Biochemist: The target is an NFACT RNA-binding domain-containing protein.

Target sequence: MGKRDGAKHDGWDTHEVDGFEILVGLSAKENDRLTLRVADPLDVWMHAAGCPGSHVIVRNPDKLDVLPRPVLQRAAALAVKHSKAKNASGKVSVHVCRACDVSKRRGAPAGQVQLKRYDTLKVYAAD

Starting binder sequence: EHKNLTEEQLERLIRATFEEIRELGIKYGNFRELFAEAAQGLTEEEFEELAREAEAAPQREFTEEEIERARRRMRKLVYLLRFLRRLLEEKRAQ

Predicted structure:
């Protein structure tokens, strides 16, 4: 039995959507750990664009090159819910990339990362 | 993990993935390479319906780079569709 549940870990919340595990960081330091150490390279990374918020990881143990759209949309909605934009009246832009495309500049503050490449999804915050 | 997927969830994900393939094929459907990619994952009926819808869609011009990006996207979606269908077959065999 491999790791099935990150709920025992103090640094992130775990959600499940259609059999995909989604991890949501709880602090800037835990966002760094989640993104740079916990996530596998082909996991999907998300963050609400242009404002502070949690890093969101969609686990991808089968190393799929694309994940189902409903899973990605729900994960993006969670990223908005756990951001400063959670009460926005409209859709919020969410940056989406693979964990391997996220890096941290030496000396950068906790939670601050660089994206080599990304796409954007626009979604409402999750309920 | 995907091992917790129910038949209903798998069917929903399969439908969503097919719809994404359909949308992509209709948008770029006058380009033979996308049809070849789509054929790898669609049933005969699905492919015939896509072909009719794509033929009926407005003709649009795209750059060579846009077409190649669409082709790569189609290949990835077809792989996902086949993966999900394999999981559904396995679930049903339990």
């Amino acid at each position: 039995m491999g790791k099935r549940d990150g709920a025992k870990h103090d640094g992130w919340d775990t959600h499940e959507v259609d059999g995909f595990e989604i991890l949501v960081g709880l602090s800037a330091k835990e966002n760094d750990r989640l993104t740079l150490r916990v996530a596998d390279p082909l996991d999907v990374w998300m963050h609400a664009a242009g404002c502070p918020g949690s890093h969101v990881i969609v686990r991808n143990p089968d190393k799929l090159d694309v994940l189902p759209r409903p899973v990605l949309q729900r994960a993006a909605a969670l990223a908005v819910k756990h951001s400063k934009a959670k009460n926005a009246s409209g859709k919020v832009s969410v940056h989406v990339c693979r964990a391997c495309d996220v890096s941290k500049r030496r000396g950068a503050p906790a939670g601050q990362v660089q994206l080599k490449r990304y796409d954007t999804l626009k979604v409402y915050a999750a309920d | 993990e995907h091992k917790n997927l129910t038949e209903e969830q798998l069917e929903r994900l399969i439908r969503a993935t097919f719809e994404e393939i359909r949308e992509l094929g209709i948008k770029y459907g006058n380009f033979r390479e996308l049809f070849a990619e789509a054929a790898q994952g669609l049933t005969e009926e699905e492919f015939e319906e896509l072909a009719r819808e794509a033929e009926a869609a407005p003709q649009r011009e795209f750059t060579e780079e846009e077409i190649e990006r669409a082709r790569r996207r189609m290949r990835k979606l077809v792989y996902l569709l086949r993966f999900l269908r394999r999981l559904l077959e396995e679930k049903r065999a339990q």

Structural biologist: All structures and binding effects here are computed predictions, not experimental measurements.

Biochemist: The first round puts Asn4Asp and Leu5Phe in the binder's opening loop and Lys76Tyr in helix 4. What happens?

Structural biologist: The combination is predicted to be deleterious. Originally, binder Asn4 grazes target Glu16, Leu5 rests on target Asp18 and Gly19, and Lys76 lies against target Asp65 and Val66. The variant cannot be placed reliably, and no single substitution can be blamed.

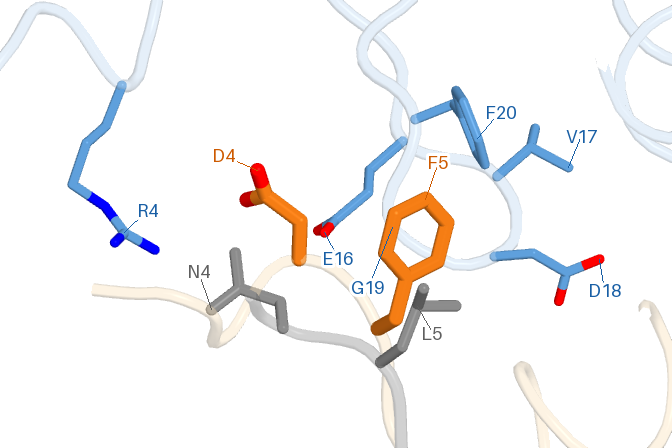
Leu5Phe and Asn4Asp overlaid on the earlier pose near target Glu16, Asp18 and Gly19, with old side chains gray, new ones orange and target residues blue. Throughout, dashed lines are the polar contacts of just the one model drawn; a bond that most other predictions lack is treated as absent in the text.

Biochemist: What about Arg12Pro in helix 1, with Tyr79Arg and Leu87Arg in helix 4?

Structural biologist: That comes out ahead in the prediction and becomes the incumbent, the design later rounds build on. Tyr79 only brushed target Leu64, and Leu87 had no stable partner; the arginines form salt bridges with target Asp65 and Asp62, respectively. Matching this acidic loop may outweigh losing binder Arg12's bridge to target Asp18.

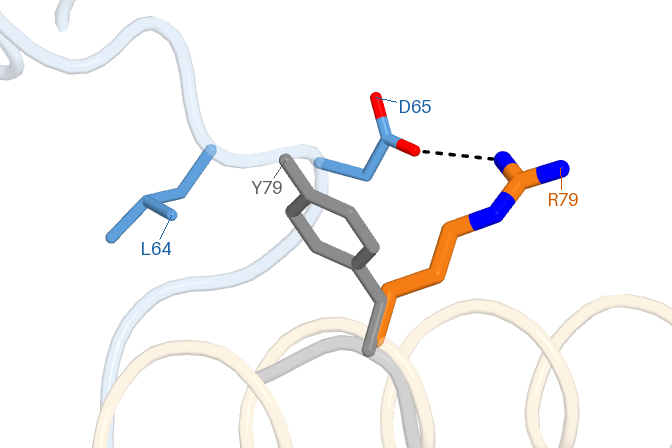
Tyr79Arg beside target Leu64 and Asp65.

Biochemist: How does Leu13Phe fare in helix 1?

Structural biologist: It is strongly disfavored by the calculation. The leucine nestles against target Asp18, Pro68 and Pro70, whereas phenylalanine yields no trustworthy complex. Its rigid ring may be too bulky there.

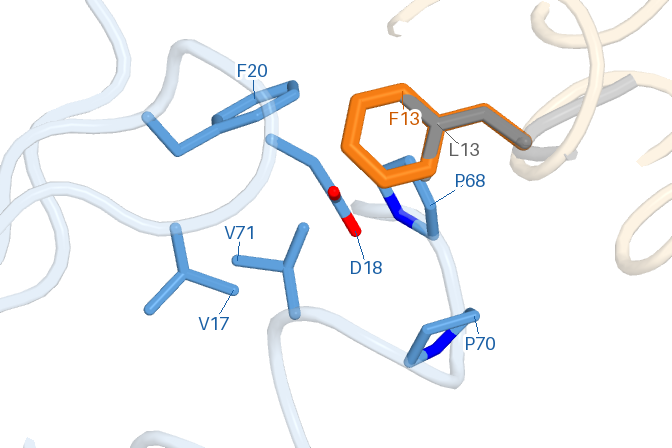
Leu13Phe overlaid on the earlier pose, with target Asp18, Phe20, Pro68 and Pro70.

Biochemist: And Glu1Met at the binder's tip, with Pro12Arg?

Structural biologist: The pair is expected to help, and both carry forward. Arg12 restores the salt bridge to target Asp18 that proline lacked, and probably suits the helix better. Position 1 stays peripheral, skimming target Gly19 and Pro61 instead of Pro61 and Asp62. Binder Leu5 regains target Asp18, while binder Glu20 loses a bridge to target Arg69.

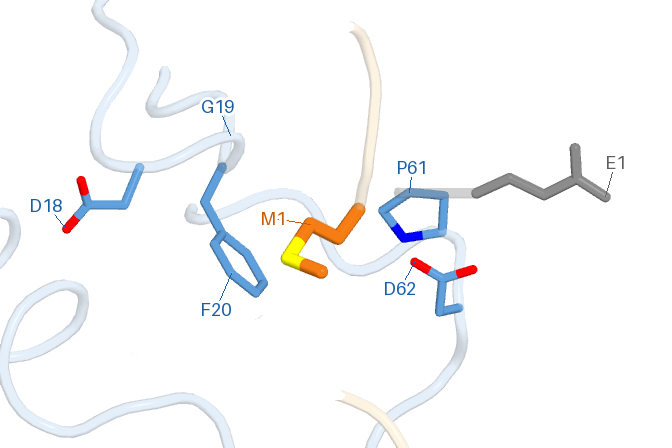
Glu1Met near target Gly19, Pro61 and Asp62, with the old binder overlaid on the new pose.

Biochemist: What follows from Leu5Phe, Leu13Val and Leu80Glu together?

Structural biologist: They underperform badly in silico. The binder's leucines covered target Asp18, Gly19, Val66 and Pro68, and without them no dependable arrangement emerges. Putting charge at position 80 in helix 4, facing nonpolar target Val66 and Pro68, could be costly, but that effect isn't isolated.

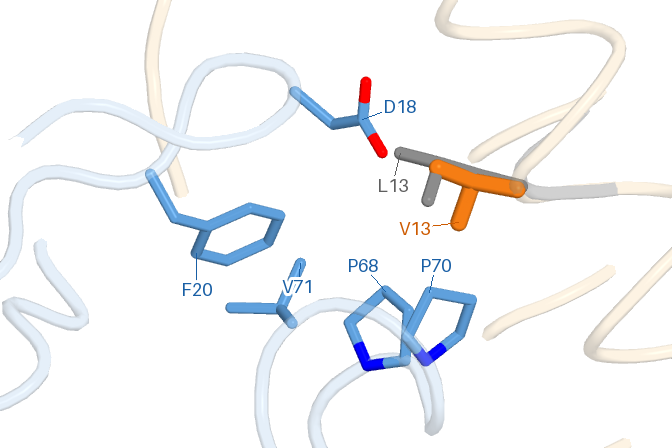
Leu13Val overlaid on the earlier pose near target Asp18 and Pro68.

Biochemist: Does Leu77Ile in helix 4 matter?

Structural biologist: It is predicted to be neutral, so leucine stays. Both isomers only graze target Val66, which may explain why their branching matters little.

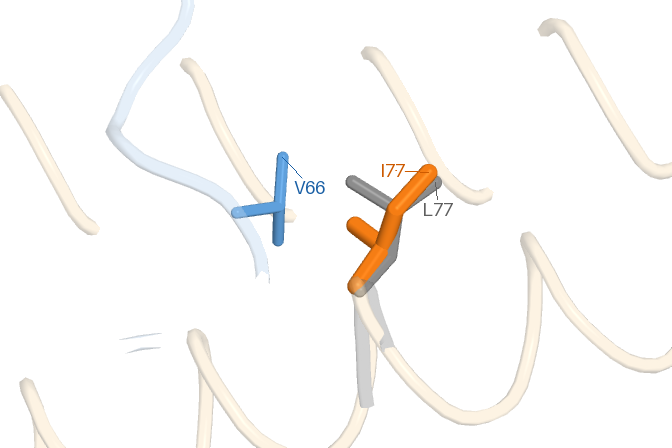
Leu77Ile beside target Val66.

Biochemist: What does Glu23Arg do in helix 1?

Structural biologist: It is expected to hurt considerably. The glutamate forms a salt bridge with target Arg69; arginine instead brings two positive charges together, probably turning attraction into repulsion.

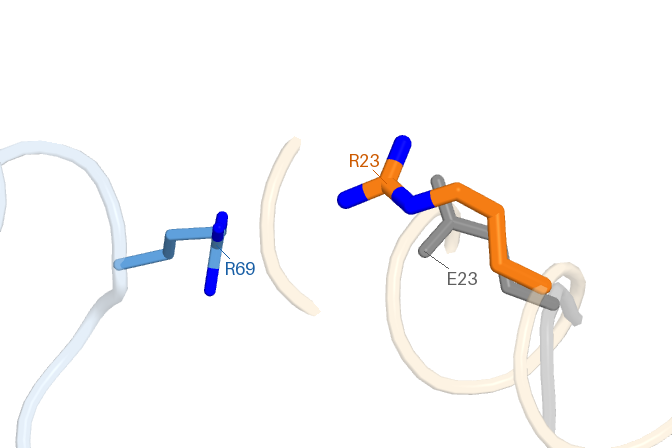
Glu23Arg beside target Arg69.

Biochemist: And Glu23Met together with Arg79Met?

Structural biologist: The prediction is about level, and the incumbent stays. The salt bridges to target Arg69 and Asp65 disappear, and neither methionine finds a lasting partner. This suggests Glu23Arg suffers more from repulsion than from the missing bridge.

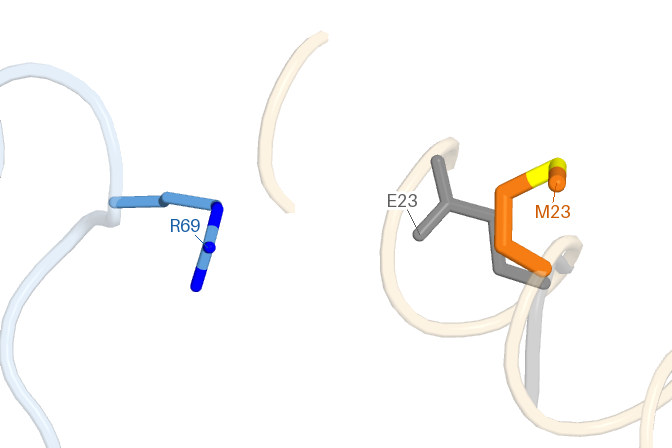
Glu23Met beside target Arg69.

Biochemist: How does Leu13Ala compare?

Structural biologist: It comes out far behind in the prediction. Leucine sits against target Asp18 and Pro68, while the alanine variant has no convincing placement. A methyl group is presumably too small to fill that space.

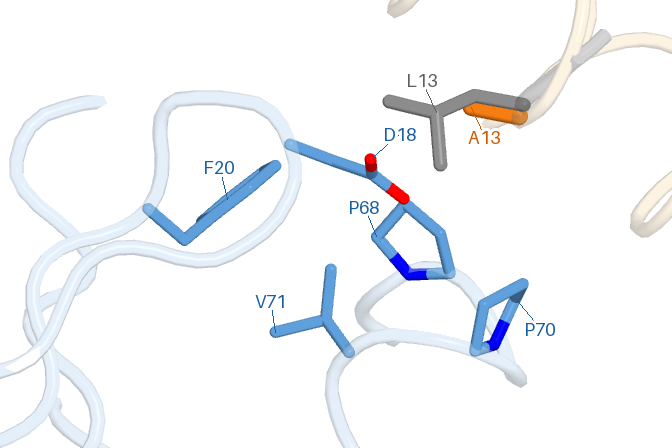
Leu13Ala with target Asp18, Phe20, Pro68 and Pro70.

Biochemist: What about Gln9Asn in helix 1, plus Lys76Thr?

Structural biologist: This pair outperforms the incumbent in silico and replaces it. Asn9 settles against target Asp18, which glutamine only brushed, although binder Leu5 loses its contact there. Thr76 merely skims target Val66, where lysine lay along both Asp65 and Val66. This round alone cannot apportion the credit.

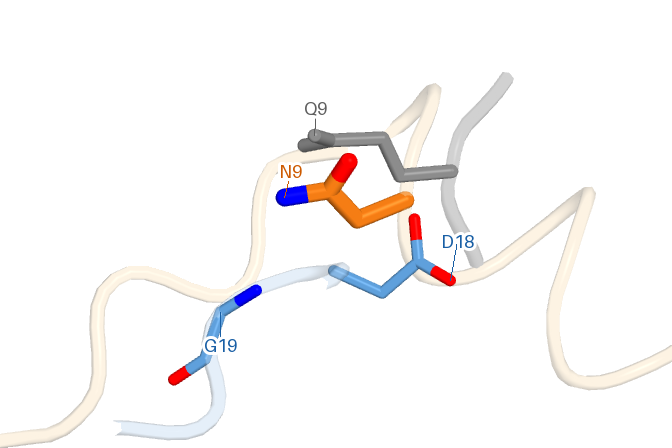
Gln9Asn beside target Asp18 and Gly19.

Biochemist: Suppose Lys3His in the opening loop accompanies Asn9Tyr?

Structural biologist: The calculation disfavors that. Unlike the unengaged lysine, His3 meets target Phe20, Pro61 and Asp62. Tyr9 keeps target Asp18 and adds its neighbor Gly19, and binder Thr76 reaches target Asp65. These added contacts don't explain the decline.

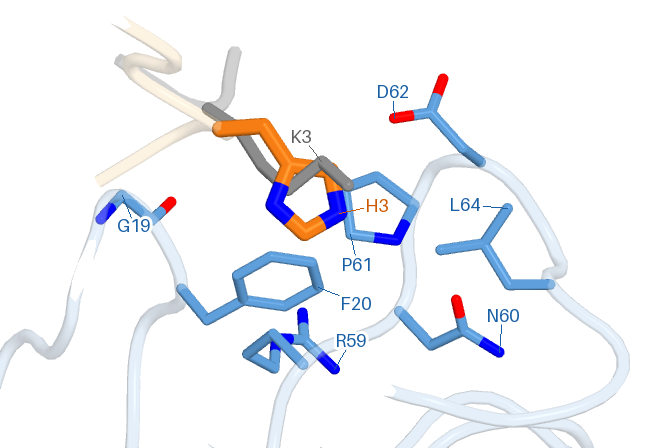
Lys3His near target Phe20, Pro61 and Asp62.

Biochemist: How do Lys3Arg, Asn4Arg and Asn9Gln fare?

Structural biologist: Together they are predicted to be strongly deleterious. Position 3 remains unengaged, and position 4 loses its light touch on target Glu16 and Gly19. Gln9 still meets target Asp18, while binder Leu5 and Thr76 gain target Asp18 and Asp65, respectively. Little here accounts for so large a drop.

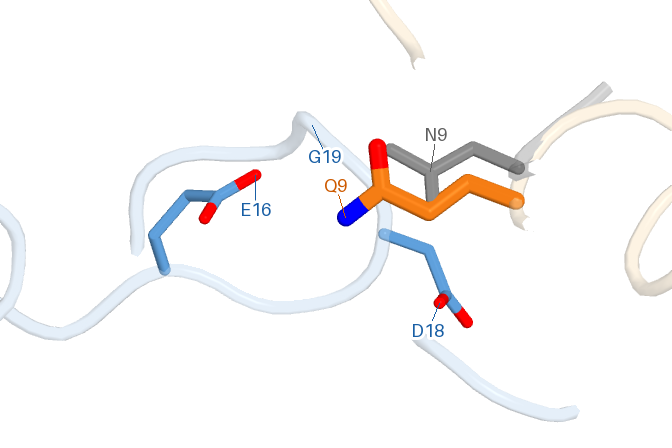
Asn9Gln with target Glu16, Asp18 and Gly19.

Biochemist: What about Leu5His with Leu80Tyr?

Structural biologist: They fall far behind in the prediction. Leu5 lightly touched target Asp18, Gly19 and Phe20, and Leu80 rested on target Val66 and Pro68; the variant's position on the target is uncertain. Tyrosine might crowd that nonpolar patch, though histidine could also contribute.

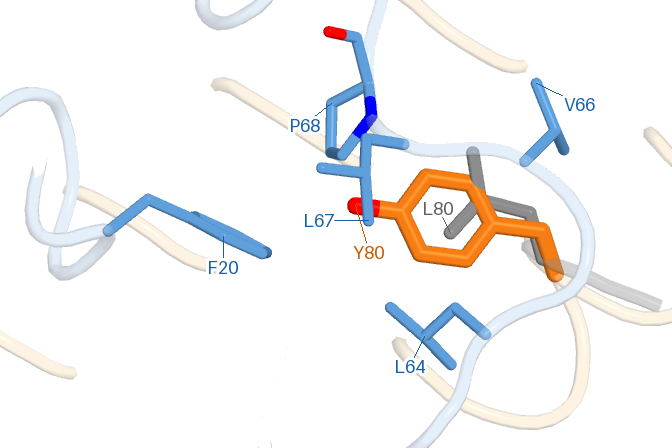
Leu80Tyr overlaid on the earlier pose near target Val66 and Pro68.

Biochemist: And Asn9Gln alone?

Structural biologist: It underperforms markedly in silico. Close contact with target Asp18 dwindles to a graze, although binder Leu5 picks up that residue. This isolates a preference for asparagine. Its shorter side chain may fit better, but glutamine keeps the contact in the earlier triple substitution, so the reason remains uncertain.

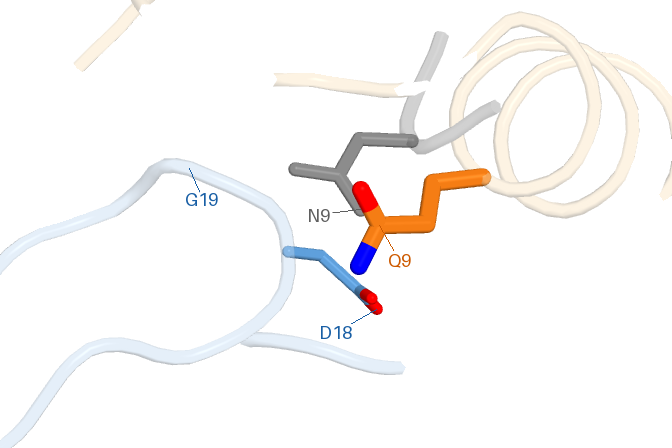
Asn9Gln beside target Asp18 and Gly19.

Biochemist: What does Thr76Lys do?

Structural biologist: It is predicted to be beneficial and joins the incumbent. Threonine scarcely reached target Val66, whereas lysine stretches along target Asp65 and Val66. Its long hydrocarbon stem and positive tip plausibly suit that partly nonpolar, partly acidic surface. The earlier gain alongside Lys76Thr therefore probably comes from Gln9Asn.

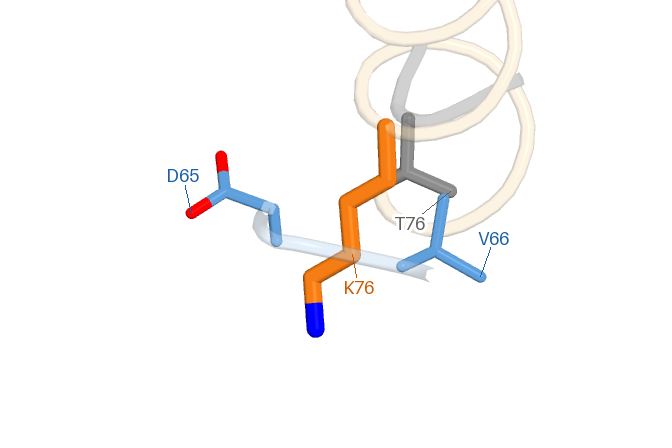
Thr76Lys beside target Asp65 and Val66.

Biochemist: How about Lys76Ile with Leu77Tyr?

Structural biologist: The calculation heavily disfavors them. Ile76 retains target Asp65 and Val66, and Tyr77 engages that valine more than leucine did. Elsewhere, binder His2 loses target Pro61 and its hydrogen bond to target Asp62, instead bonding backbone to backbone with target Gly19. Binder Met1 gains target Phe20 and a backbone hydrogen bond to target Asp62, while binder Leu13 loses target Phe20. This rearrangement or the lost charge could be responsible.

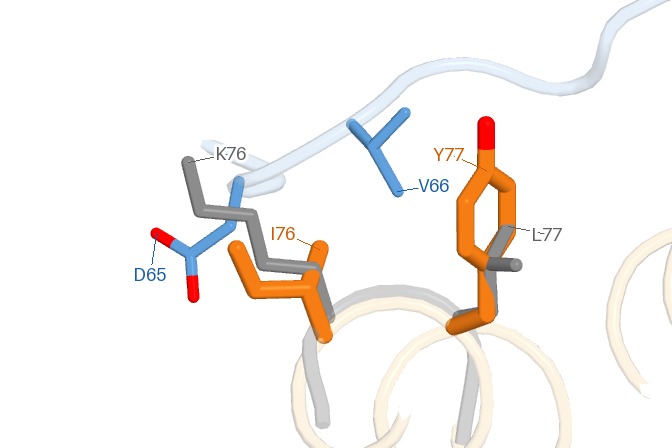
Lys76Ile and Leu77Tyr beside target Asp65 and Val66.

Biochemist: And Met1Leu, Asn9Lys and Leu13Arg?

Structural biologist: They are expected to hurt severely. Met1 grazed target Pro61, Asn9 met target Asp18, and Leu13 sat among target Asp18, Phe20, Pro68 and Pro70. No reliable complex is modelled for the variant. Burying arginine in that largely nonpolar site is a plausible cause, though the substitutions aren't separated.

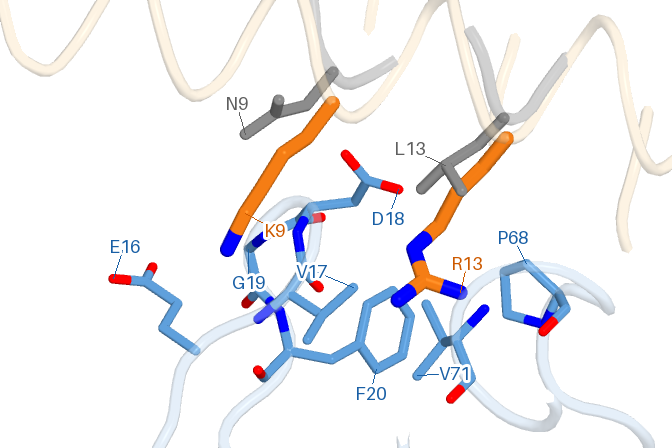
Leu13Arg and Asn9Lys overlaid on the earlier pose near target Asp18, Phe20 and Pro68.

Biochemist: Which design ranks highest overall?

Structural biologist: The incumbent after Thr76Lys, which comes out far ahead of the start with a confidently predicted interface. Its net substitutions are Glu1Met, Gln9Asn, Tyr79Arg and Leu87Arg.

Final binder sequence: MHKNLTEENLERLIRATFEEIRELGIKYGNFRELFAEAAQGLTEEEFEELAREAEAAPQREFTEEEIERARRRMRKLVRLLRFLRRRLEEKRAQ

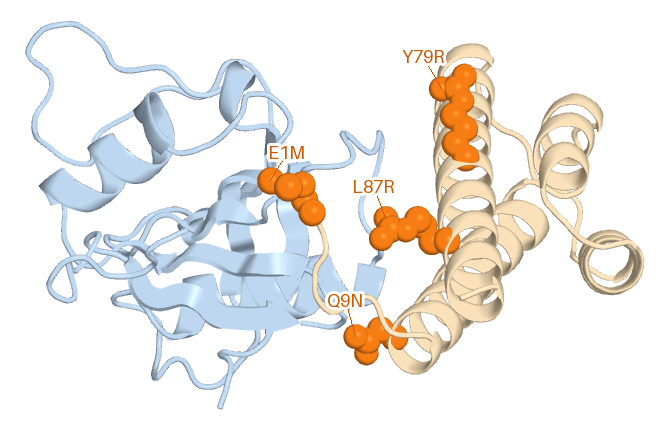
The final complex, with the target pale blue, the binder pale orange and side chains that differ from the start as orange spheres.

Biochemist: So what does this target want from a binder?

Structural biologist: The predictions favor a closely fitted nonpolar center bordered by complementary charges. Binder Leu13, against target Phe20, Pro68 and Pro70, is strongly preferred over phenylalanine or alanine. Binder Ala16, Leu80 and Phe83 extend that center over target Pro70, Val66 and Leu64, respectively, although Leu80 changes only in combinations and the other two never vary.

Around target Asp18, the favored designs carry the short amide of Asn9 and positive Arg12. Along the target's acidic loop, they place Lys76 and Arg79 by target Asp65, and Arg87 by target Asp62. Binder Glu20 and Glu23 face target Arg69, while polar His2 and Asn4 hydrogen-bond to target Asp62 and Glu16. Not every salt bridge appears essential, since those from binder positions 23 and 79 can go together with little predicted change.

The calculations argue against positive charge at binder position 23, glutamine at 9 and threonine at 76. Less directly, they discourage charge at 13 or 80 and aromatic bulk at 76, 77 or 80. Extra contacts alone do not ensure better predicted binding.